Replacing side chains on a minibinder against an M48 peptidase

A binder for this site must cover a largely greasy surface while also satisfying a polar edge. The target is a bacterial peptidase M48, Ste24p, from a family of zinc-dependent proteases. Its site joins helices rich in leucine, isoleucine and valine to an exposed strand and a loop with polar and charged groups. The problem is to match each part with suitable chemistry at once. Both the structures and every effect on binding described here come from a prediction model, and none has been measured at the bench.

Target sequence: MKKYILILLLFFSLVGCTNKAPFTNRSQMILISKDQELALGEKSYEDTLKKSEVITNTKESKKIKEIGQKIAKVVNRKDYKWEFNLVKNKEKNAFCLPGGKVVVYTGILSVAKNDDQLATVMSHEIAHALARHGAERMTTGMLAQGAQVLGNIVLGSQAPEYTNAFNAAYGLGTQYGVLLPYGRMQESEADEIGIHLMYKAGYNIDEALKFWQNMSKGKKESIEFLSTHPNSSTRIADISKVIQEIKKNKR

Starting binder, 93 residues: SEYAKKARNKLTRAIMKFLMALYLAQNGLDGDDDDDDDGDVSMSDPIFEAYVEILSNEKVIKKIEKKAANYPYLAKVFAQLQTAMTDYLASQQ

In silico complex, binder last:
């Protein structure tokens, strides 16, 4: 019983620094290799596209590629094989997988009202990839599931009902699905990096503030995106501060 | 002491790598070493002590070795953990 309780606590108390986030220099715990990260990203992207209706040769899909290419140019990651796809999906979402594979769902177009707001979303997702927030979240999930496996070894057949309850509490998946949404610090980091990227790409950063303020109003159409990208008044204030710093320096 | 600090830090890294290797083995996957071994990692004292107690237990070690027999990366990482555990326990004397 005592050891079982301690094993459950292990999941929530791991802290470490094996990496430094770009721009912010925040300490990260990332225990998967860059090669593993890229391989998983490529597989995840292929699986996503197989299940998706990719929209091509429309005004909107051409705009997604144009905005993505401008952001990619200022990112200057030659090891990334950039792709920018618009996918038919009512969910208000977008994401960037490792290696520069950007997917935008058509549902996001109902909340990103102009090119600058679309650039806000896309640069925010690219910022997550640049800061390796997916790898950071995967590391946490892998550590949690590893601790779960160790707990099963310790508990053995003597307490099979505790083993099942333990697995149910932590074993929701082998991928990103075992993790909570991105943390507040990861979101603030993605905001800071993303606003700088869209600014350098020639987009109006004031629209980033408007986009996130609109999302914070809590309408039903916003809930899907916020389930993985929690918004807050603190985050809005941080975004405003980043914008003011950029304008002060006239970069 | 400085020796004890280094031994604890090395063991903490070995434990985290071991948990990653357990995840991979559970999913039928193999792993490889991360080039960034020098990063600082930490655990709180109660959590670290719990891992030391669990991973120095002979019955637990034998169960892990049985599981590791089919997963070369897990076997390698666990052997490294056992070395780091020996060094840590020595540093406490």
């Amino acid at each position: 019983m005592k050891k079982y309780i301690l094993i459950l606590l292990l999941f929530f108390s791991l802290v470490g620094c094996t990496n430094k986030a770009p721009f912010t220099n925040r300490s990260q715990m990332i225990l998967i290799s860059k090669d593993q990260e890229l391989a998983l990203g490529e597989k995840s992207y292929e699986d996503t596209l197989k299940k998706s209706e990719v929209i091509t040769n429309t005004k909107e899909s051409k705009k997604i590629k144009e905005i993505g290419q401008k952001i990619a140019k200022v990112v200057n990651r030659k090891d990334y094989k950039w792709e920018f796809n618009l996918v038919k999906n009512k969910e208000k979402n977008a994401f960037c997988l490792p290696g520069g594979k950007v997917v935008v769902y058509t549902g996001i177009l109902s909340v990103a009202k102009n090119d600058d707001q679309l650039a806000t979303v896309m640069s925010h997702e690219i910022a997550h990839a640049l800061a390796r927030h997916g790898a950071e979240r995967m590391t946490t999930g892998m550590l949690a599931q590893g601790a779960q496996v160790l707990g099963n070894i310790v508990l053995g057949s003597q307490a099979p009902e505790y083993t099942n309850a333990f697995n149910a509490a932590y074993g929701l998946g082998t991928q990103y699905g075992v993790l909570l949404p991105y943390g507040r610090m990861q979101e603030s980091e993605a905001d800071e990096i993303g606003i700088h990227l869209m600014y350098k790409a020639g987009y109006n950063i004031d629209e980033a503030l408007k986009f996130w303020q609109n999302m914070s109003k809590g309408k039903k159409e916003s809930i899907e995106f916020l389930s993985t990208h929690p918004n807050s008044s603190t985050r809005i204030a941080d975004i405003s501060k980043v914008i003011q710093e950029i304008k002060k320096n006239k970069r | 002491s400085e020796y004890a600090k280094k031994a604890r830090n090395k063991l903490t890294r070995a434990i985290m790598k071991f948990l990653m290797a357990l995840y991979l083995a559970q999913n039928g996957l193999d792993g490889d070493d991360d080039d960034d071994d020098d990063g600082d990692v930490s655990m709180s004292d109660p959590i670290f002590e719990a891992y030391v107690e669990i991973l120095s237990n002979e019955k637990v070690i034998k169960k892990i070795e049985k599981k590791a027999a089919n997963y070369p990366y897990l076997a390698k990482v666990f052997a490294q953990l056992q070395t780091a555990m020996t060094d840590y326990l020595a540093s406490q004397q």

In the starting model, the binder's first helix lays M16, L19, M20, L22 and Y23 along target residues that include L31, M142, L143, A147 and L150. D32, in the loop that follows, hydrogen-bonds to the target's Q36. The backbones of D40 and S42 pair with those of the target's C17 and V15. The second helix sets I47, A50, Y51, I54 and L55 against L6, L9, L10 and L150, and the third rests V60 and K63 on V154 and I153. This design is the first template, against which replacements are compared.

Trial 1 makes F18L/Y23E/V41I, and computed binding goes down sharply. In the template, Y23 on the first helix lies against the target's M142 and Q145, while F18 grazes L150 and V41, on the strand, grazes V15, G16 and T18. The model finds no dependable placement for the variant, so its new contacts can't be read. A negative charge replacing an aromatic ring beside M142 may contribute, but the three changes are not separated. The template stays.

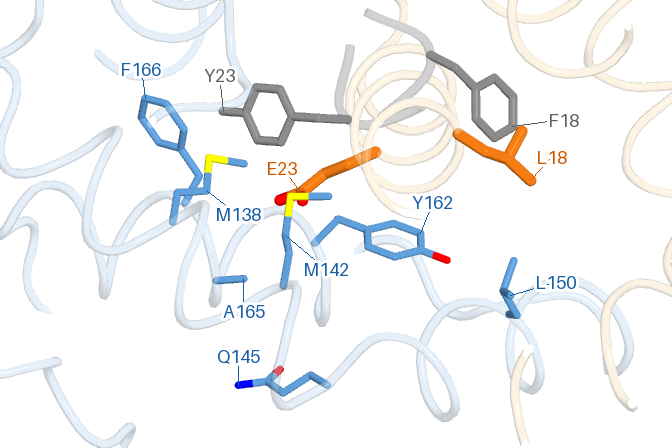
Y23E and F18L are shown with the old side chains gray, the new ones orange and the target's residues blue, among them M142, Q145 and L150. The close-ups each come from a single predicted structure, whose polar contacts are dashed; the discussion ignores those that don't recur across predictions.

Trial 2 makes F18V/L22T/I54W, which comes out behind in the prediction. V18 still only grazes the target's L150, and T22 keeps L22's contacts with V149 and L150. On the second helix, W54 holds L150 and adds G151 and V154. However, Y51 and L55 let go of L150, and D40 loses its backbone pairing with C17. Tryptophan's bulk may disturb its neighbors, though the set leaves this open. The template is unchanged.

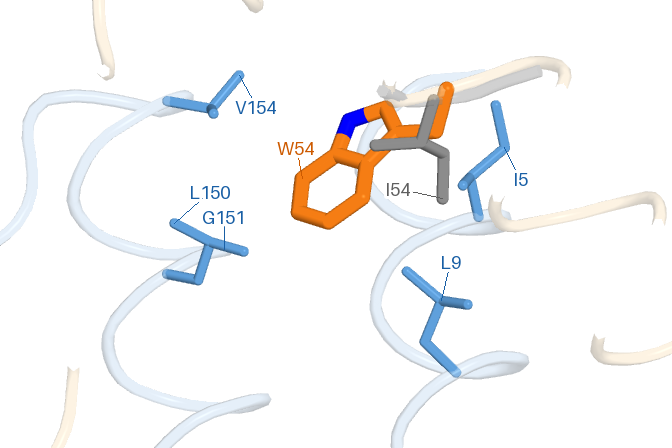
I54W is shown with the old binder laid onto the new pose, near the target's L150, G151 and V154.

Trial 3 makes D33V/K63I, and predicted affinity rises. K63 on the third helix already rests on the target's I153, and I63 keeps that contact without the charge, which plausibly suits a greasy neighbor better. In the loop, D33 has no lasting contact, whereas V33 brushes L31 and Q36. D32 now reaches Q36 through its backbone instead of its side chain. Both replacements enter the template, their shares of the gain unknown.

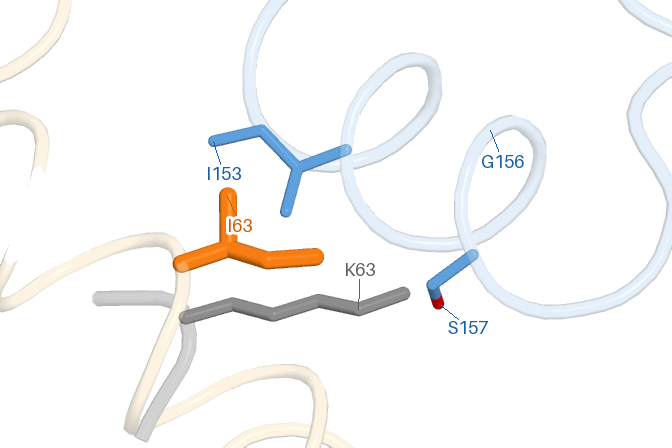
K63I is shown beside the target's I153, G156 and S157.

Trial 4 makes L22W/N27F/L55I, and predicted affinity falls steeply. In the template, L22 sits on the target's V149, L150 and I153, L55 touches L150, and N27 has no steady contact. The variant's placement is too uncertain to show what replaces these. Tryptophan may simply be too large for the place leucine fills, but its companions could matter as well. The template remains as it was.

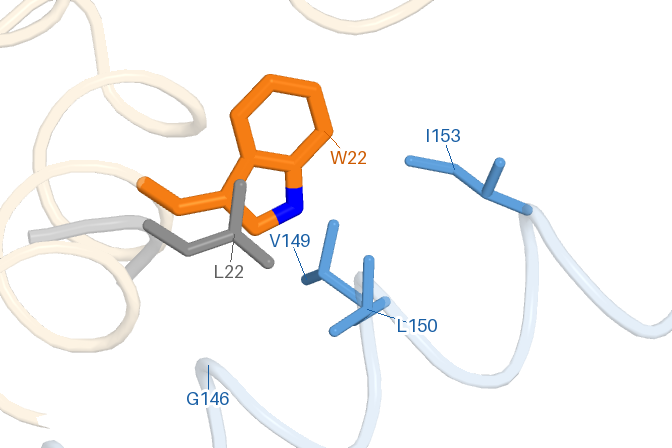
L22W is shown near the target's G146, V149, L150 and I153.

Trial 5 makes Q26N/A50F/Y51F, and the variant comes out ahead in the prediction. N26 keeps Q26's contact with the target's V149. On the second helix, A50 touches only L6, while F50 reaches Y4, I7 and L8. F51 keeps L150 and exchanges L10 for F11. Elsewhere, M16 gains V15, V33 gains I32, and S42 pairs by backbone with G16. The added greasy surface at position 50 is a likely help, though no single change can be credited. All three join the template.

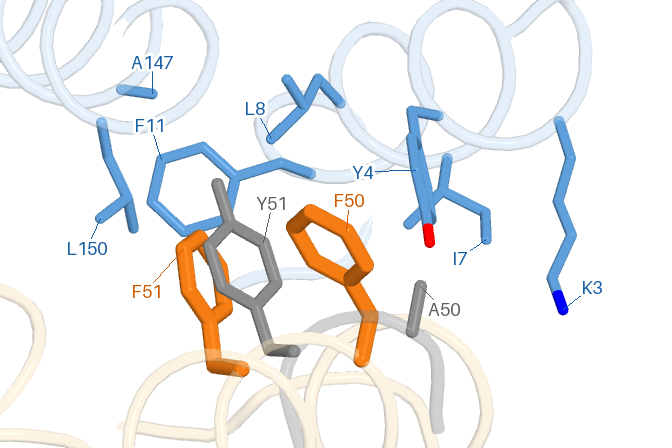
Y51F and A50F are shown among the target's K3, Y4, I7, L8, F11, A147 and L150.

Trial 6 makes D35P alone, and computed binding goes down. D35, in the binder's loop, rests on the target's L31, while P35 only grazes L31 and S33. Nearby, D34 loses its side-chain hydrogen bond to S33 and its contact with Q36, and V33 leaves I32. E53 and I54 gain contacts with Y4, and D40 a backbone pairing with T18, yet the prediction still drops. Proline's stiff backbone may suit this loop poorly. The template keeps D35.

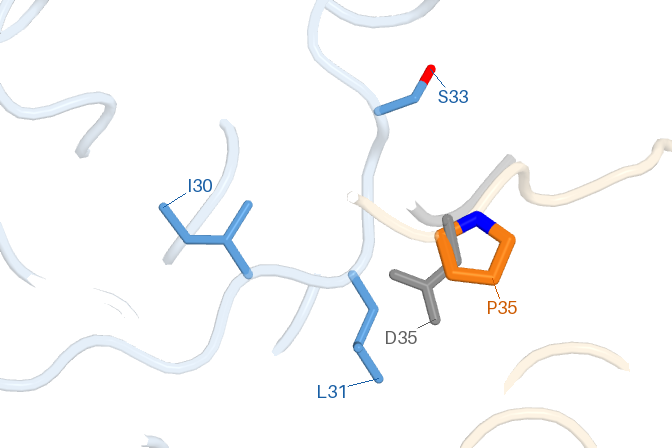
D35P is shown near the target's I30, L31 and S33.

Trial 7 makes L22K alone, and the variant falls far behind in the prediction. L22 lies on the target's V149, L150 and I153, three greasy side chains that offer a positive charge no partner. That mismatch is the likely reason, although the variant's own pose is too unsure to show where the lysine goes. L22 stays in the template.

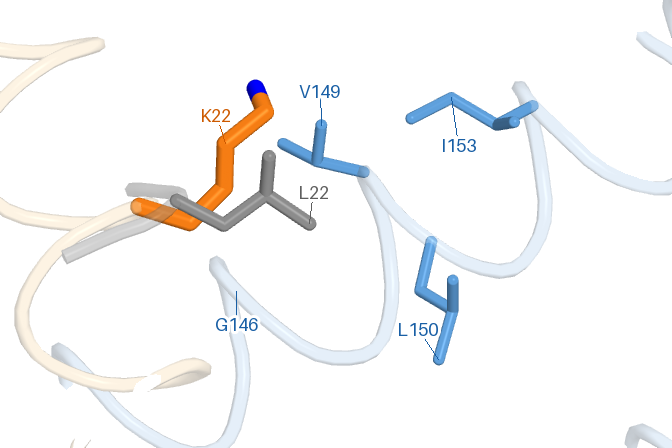
L22K is shown laid onto the earlier design's pose, near the target's G146, V149, L150 and I153.

Trial 8 makes F18I/M20K/V60W, and predicted affinity drops a long way. M20 sits on the target's L31, T139, M142 and L143. K20 keeps L31 and M142 and hydrogen-bonds to the backbone of L31, but loses the other two. W60 gains firm contacts with I153, V154 and Q158 and a hydrogen bond to S157, while I18 loses F18's light touch on L150. M16 also leaves V15 and L31. A charge in M20's greasy surroundings is a plausible cost, but not an isolated one. The template holds.

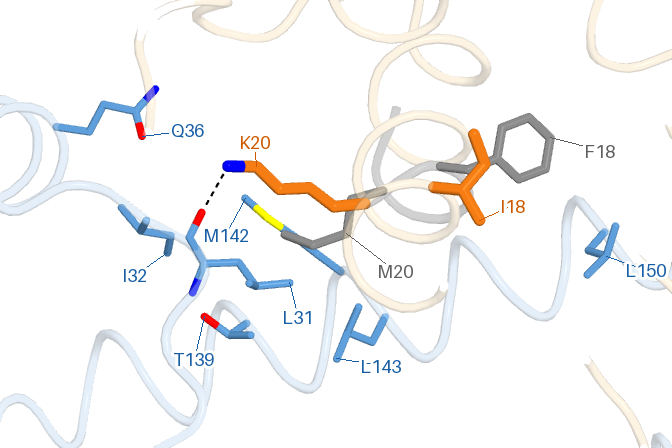
M20K and F18I are shown near the target's L31, I32, Q36, T139, M142, L143 and L150.

Trial 9 makes F51M/N57E, and computed binding stays about level. M51 keeps the target's L150 and trades F11 for L10. E57, in a loop, turns N57's light touch on Q158 into a hydrogen bond, while M20 loses T139. Methionine is also greasy, which may be why so little changes. Neither replacement is carried forward.

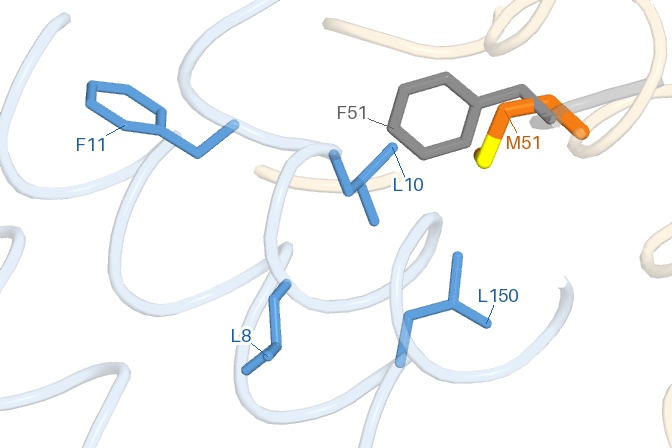
F51M is shown near the target's L8, L10, F11 and L150.

Trial 10 makes I47G/V60A, which comes out behind in the prediction. I47 on the second helix covers the target's I7, L10 and F11, while G47 merely grazes S13. A60 loses V60's light contacts. F18 gains L150 and S42 moves its backbone pairing from G16 to V15, but M16 leaves V15 and M20 leaves T139. Glycine has no side chain to cover the greasy patch, a probable part of the loss. The template does not change.

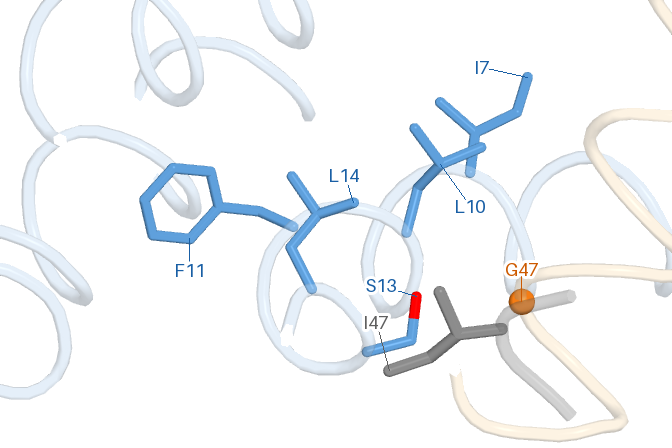
I47G is shown near the target's I7, L10, F11, S13 and L14.

Trial 11 makes L19F alone, with predicted affinity essentially unchanged. F19 keeps four of L19's contacts on the target, L143, G146, A147 and L150, and gives up F11. F50 gains K3, but M16 leaves V15 and S42 loses its hydrogen bonds to G16. One greasy side chain replacing another may explain the small effect. L19 remains in the template.

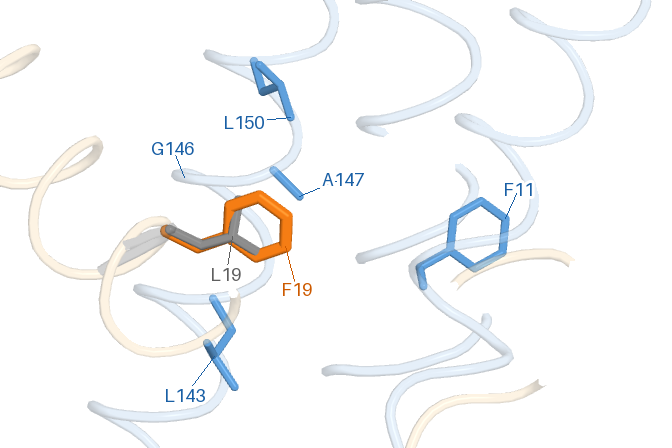
L19F is shown near the target's F11, L143, G146, A147 and L150.

Trial 12 makes D35K/I63L, and computed binding falls heavily. K35 has no steady contact, so D35's hold on the target's L31 is gone. L63 still touches I153. M16, L19 and V33 lose V15, L150 and I32 in turn, while D40's backbone gains a hydrogen bond to T18. A positive charge at 35, in a loop that runs near the target's K34, may be unfavorable, but I63L is not cleared. Neither is kept.

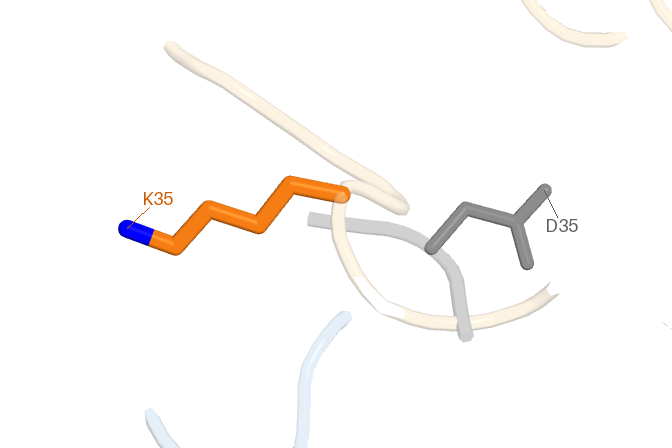
D35K is shown with the old binder laid onto the new pose and no target residue close enough to be drawn.

Trial 13 makes F18M/D32N/F51M, and the variant comes out behind in the prediction. M51 keeps F51's contacts with the target's F11 and L150, and N32 keeps the backbone hydrogen bond to Q36. M18 loses F18's faint touch on L150. D34 loses its side-chain hydrogen bond to S33 and its contact with Q36, while E53 gains a hydrogen bond to Y4. These contacts do not show which replacement is at fault. The template stands.

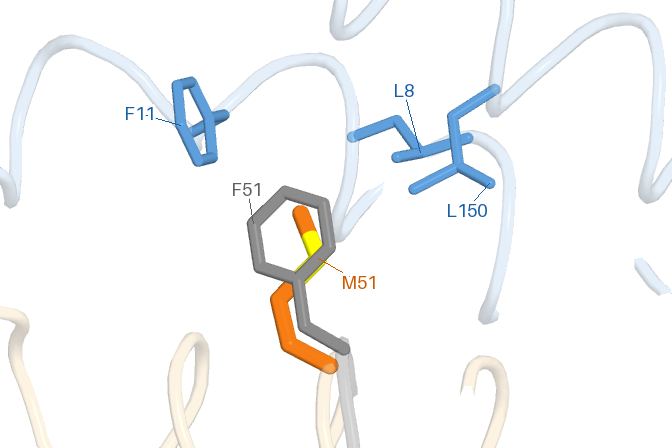
F51M is shown near the target's L8, F11 and L150.

Trial 14 makes D34E/D36E/D40N, and predicted affinity falls steeply. E34 keeps its backbone hydrogen bonds to the target's S33 and Q36 but loses the side chain's bond to S33. E36 keeps S33 and the backbone of K34, and adds a salt bridge with R132. N40 grazes only C17, where D40 also grazed G16 and T18. Glutamate has aspartate's charge on a longer side chain, so length may matter at 34, but the contacts do not fully explain so large a drop. The aspartates stay.

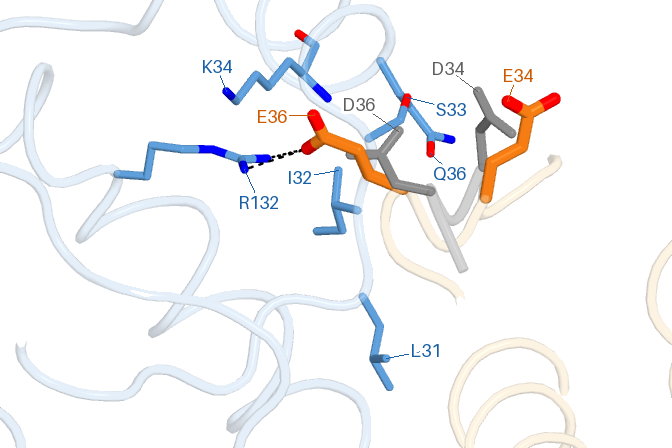
D34E and D36E are shown near the target's L31, I32, S33, K34, Q36 and R132.

Trial 15 makes M16I/D38N/I64F, and computed binding drops far. M16 on the first helix spans the target's F11, V15, M29, L31 and L143, and I16 keeps only L143. N38 grazes T18 as D38 did, and F64 firms up the contacts with L150 and I153. L19 loses L143 and G146. Isoleucine's shorter reach is a reasonable suspect, though not an isolated one. The template keeps M16.

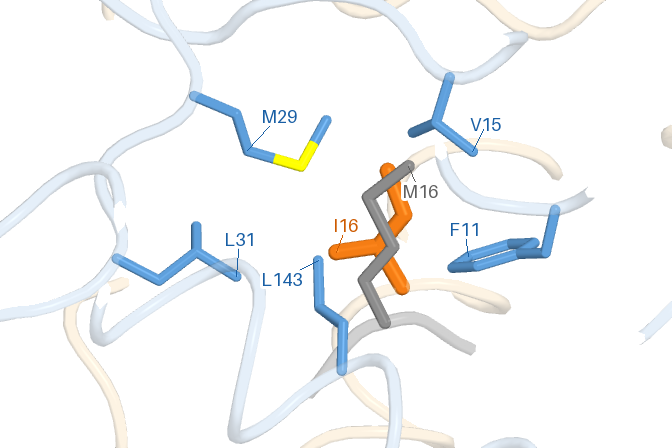
M16I is shown near the target's F11, V15, M29, L31 and L143.

Trial 16 makes L24Q/I47G, which lands far behind in the prediction. Q24 stays against the target's M142, but G47 only brushes I7, where I47 covered I7, L10 and F11. M16 trades V15 for L14, S42 pairs with V15 instead of G16, and D32 loses its backbone hydrogen bond to Q36. The missing side chain at 47 and the polar amide at 24 are both candidates. Neither is adopted.

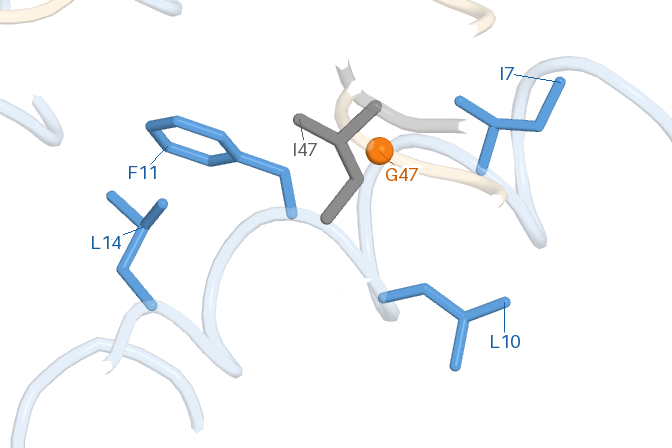
I47G is shown near the target's I7, L10, F11 and L14.

Trial 17 makes F51V alone, and predicted affinity rises. V51 gives up the target's F11 and L150 and touches L10. Around it, M43 gains L10, M16 exchanges V15 for L14, and S42 moves its backbone pairing from G16 to V15, while M20 loses T139. A smaller greasy side chain may let its neighbors settle better, but the contacts alone do not settle the matter. V51 enters the template.

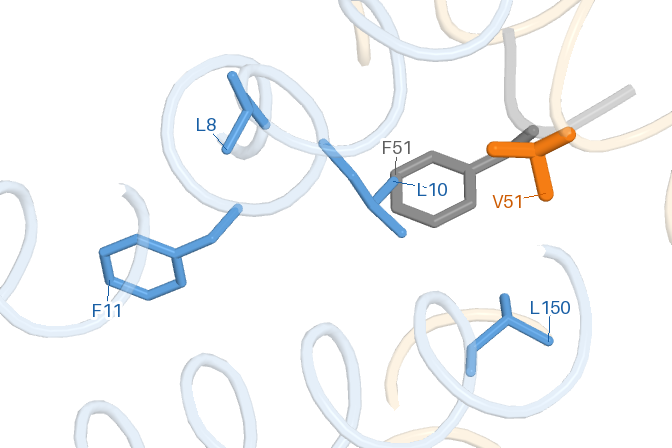
F51V is shown near the target's L8, L10, F11 and L150.

This last template is the best design overall, with computed binding far above the start. It carries Q26N, D33V, A50F, Y51V and K63I.

Final binder: SEYAKKARNKLTRAIMKFLMALYLANNGLDGDVDDDDDGDVSMSDPIFEFVVEILSNEKVIKIIEKKAANYPYLAKVFAQLQTAMTDYLASQQ

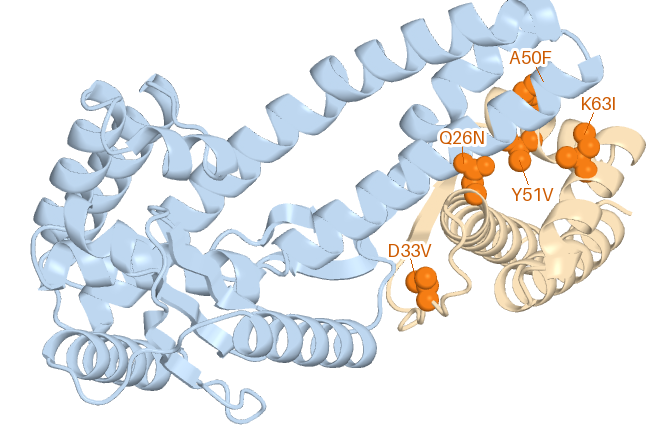
The whole final complex is shown with the target pale blue, the binder pale orange and the side chains that differ from the start as orange spheres.

The predictions favor a binder that meets the target's greasy helices with greasy side chains of fitting size. L22 is the clearest case: lysine alone is predicted to be very costly there, and sets containing threonine or tryptophan also fall. L19 has more freedom, since phenylalanine does about as well. M16, M20 and I47 appear to want their greasy side chains, though the predicted losses at all three come from combined changes. Phenylalanine at 50 and isoleucine at 63 belong to sets that gain, and valine at 51 gains by itself. The role of F18 stays unresolved, because its replacements always come with others.

At the polar edge, the predictions favor keeping D35 over proline and, less certainly, keeping D34 and D36, which meet the target's S33, Q36 and the backbone of K34. D33 is different: valine there belongs to a set that gains. The backbones of D40 and S42 pair with the target's strand at C17 and V15, and E53 forms a salt bridge with K3. What to avoid is a positive charge against V149, L150 and I153, proline at 35 and, more tentatively, glycine at 47. A new contact is no guarantee either: several variants gain hydrogen bonds or salt bridges and still fall behind in the prediction.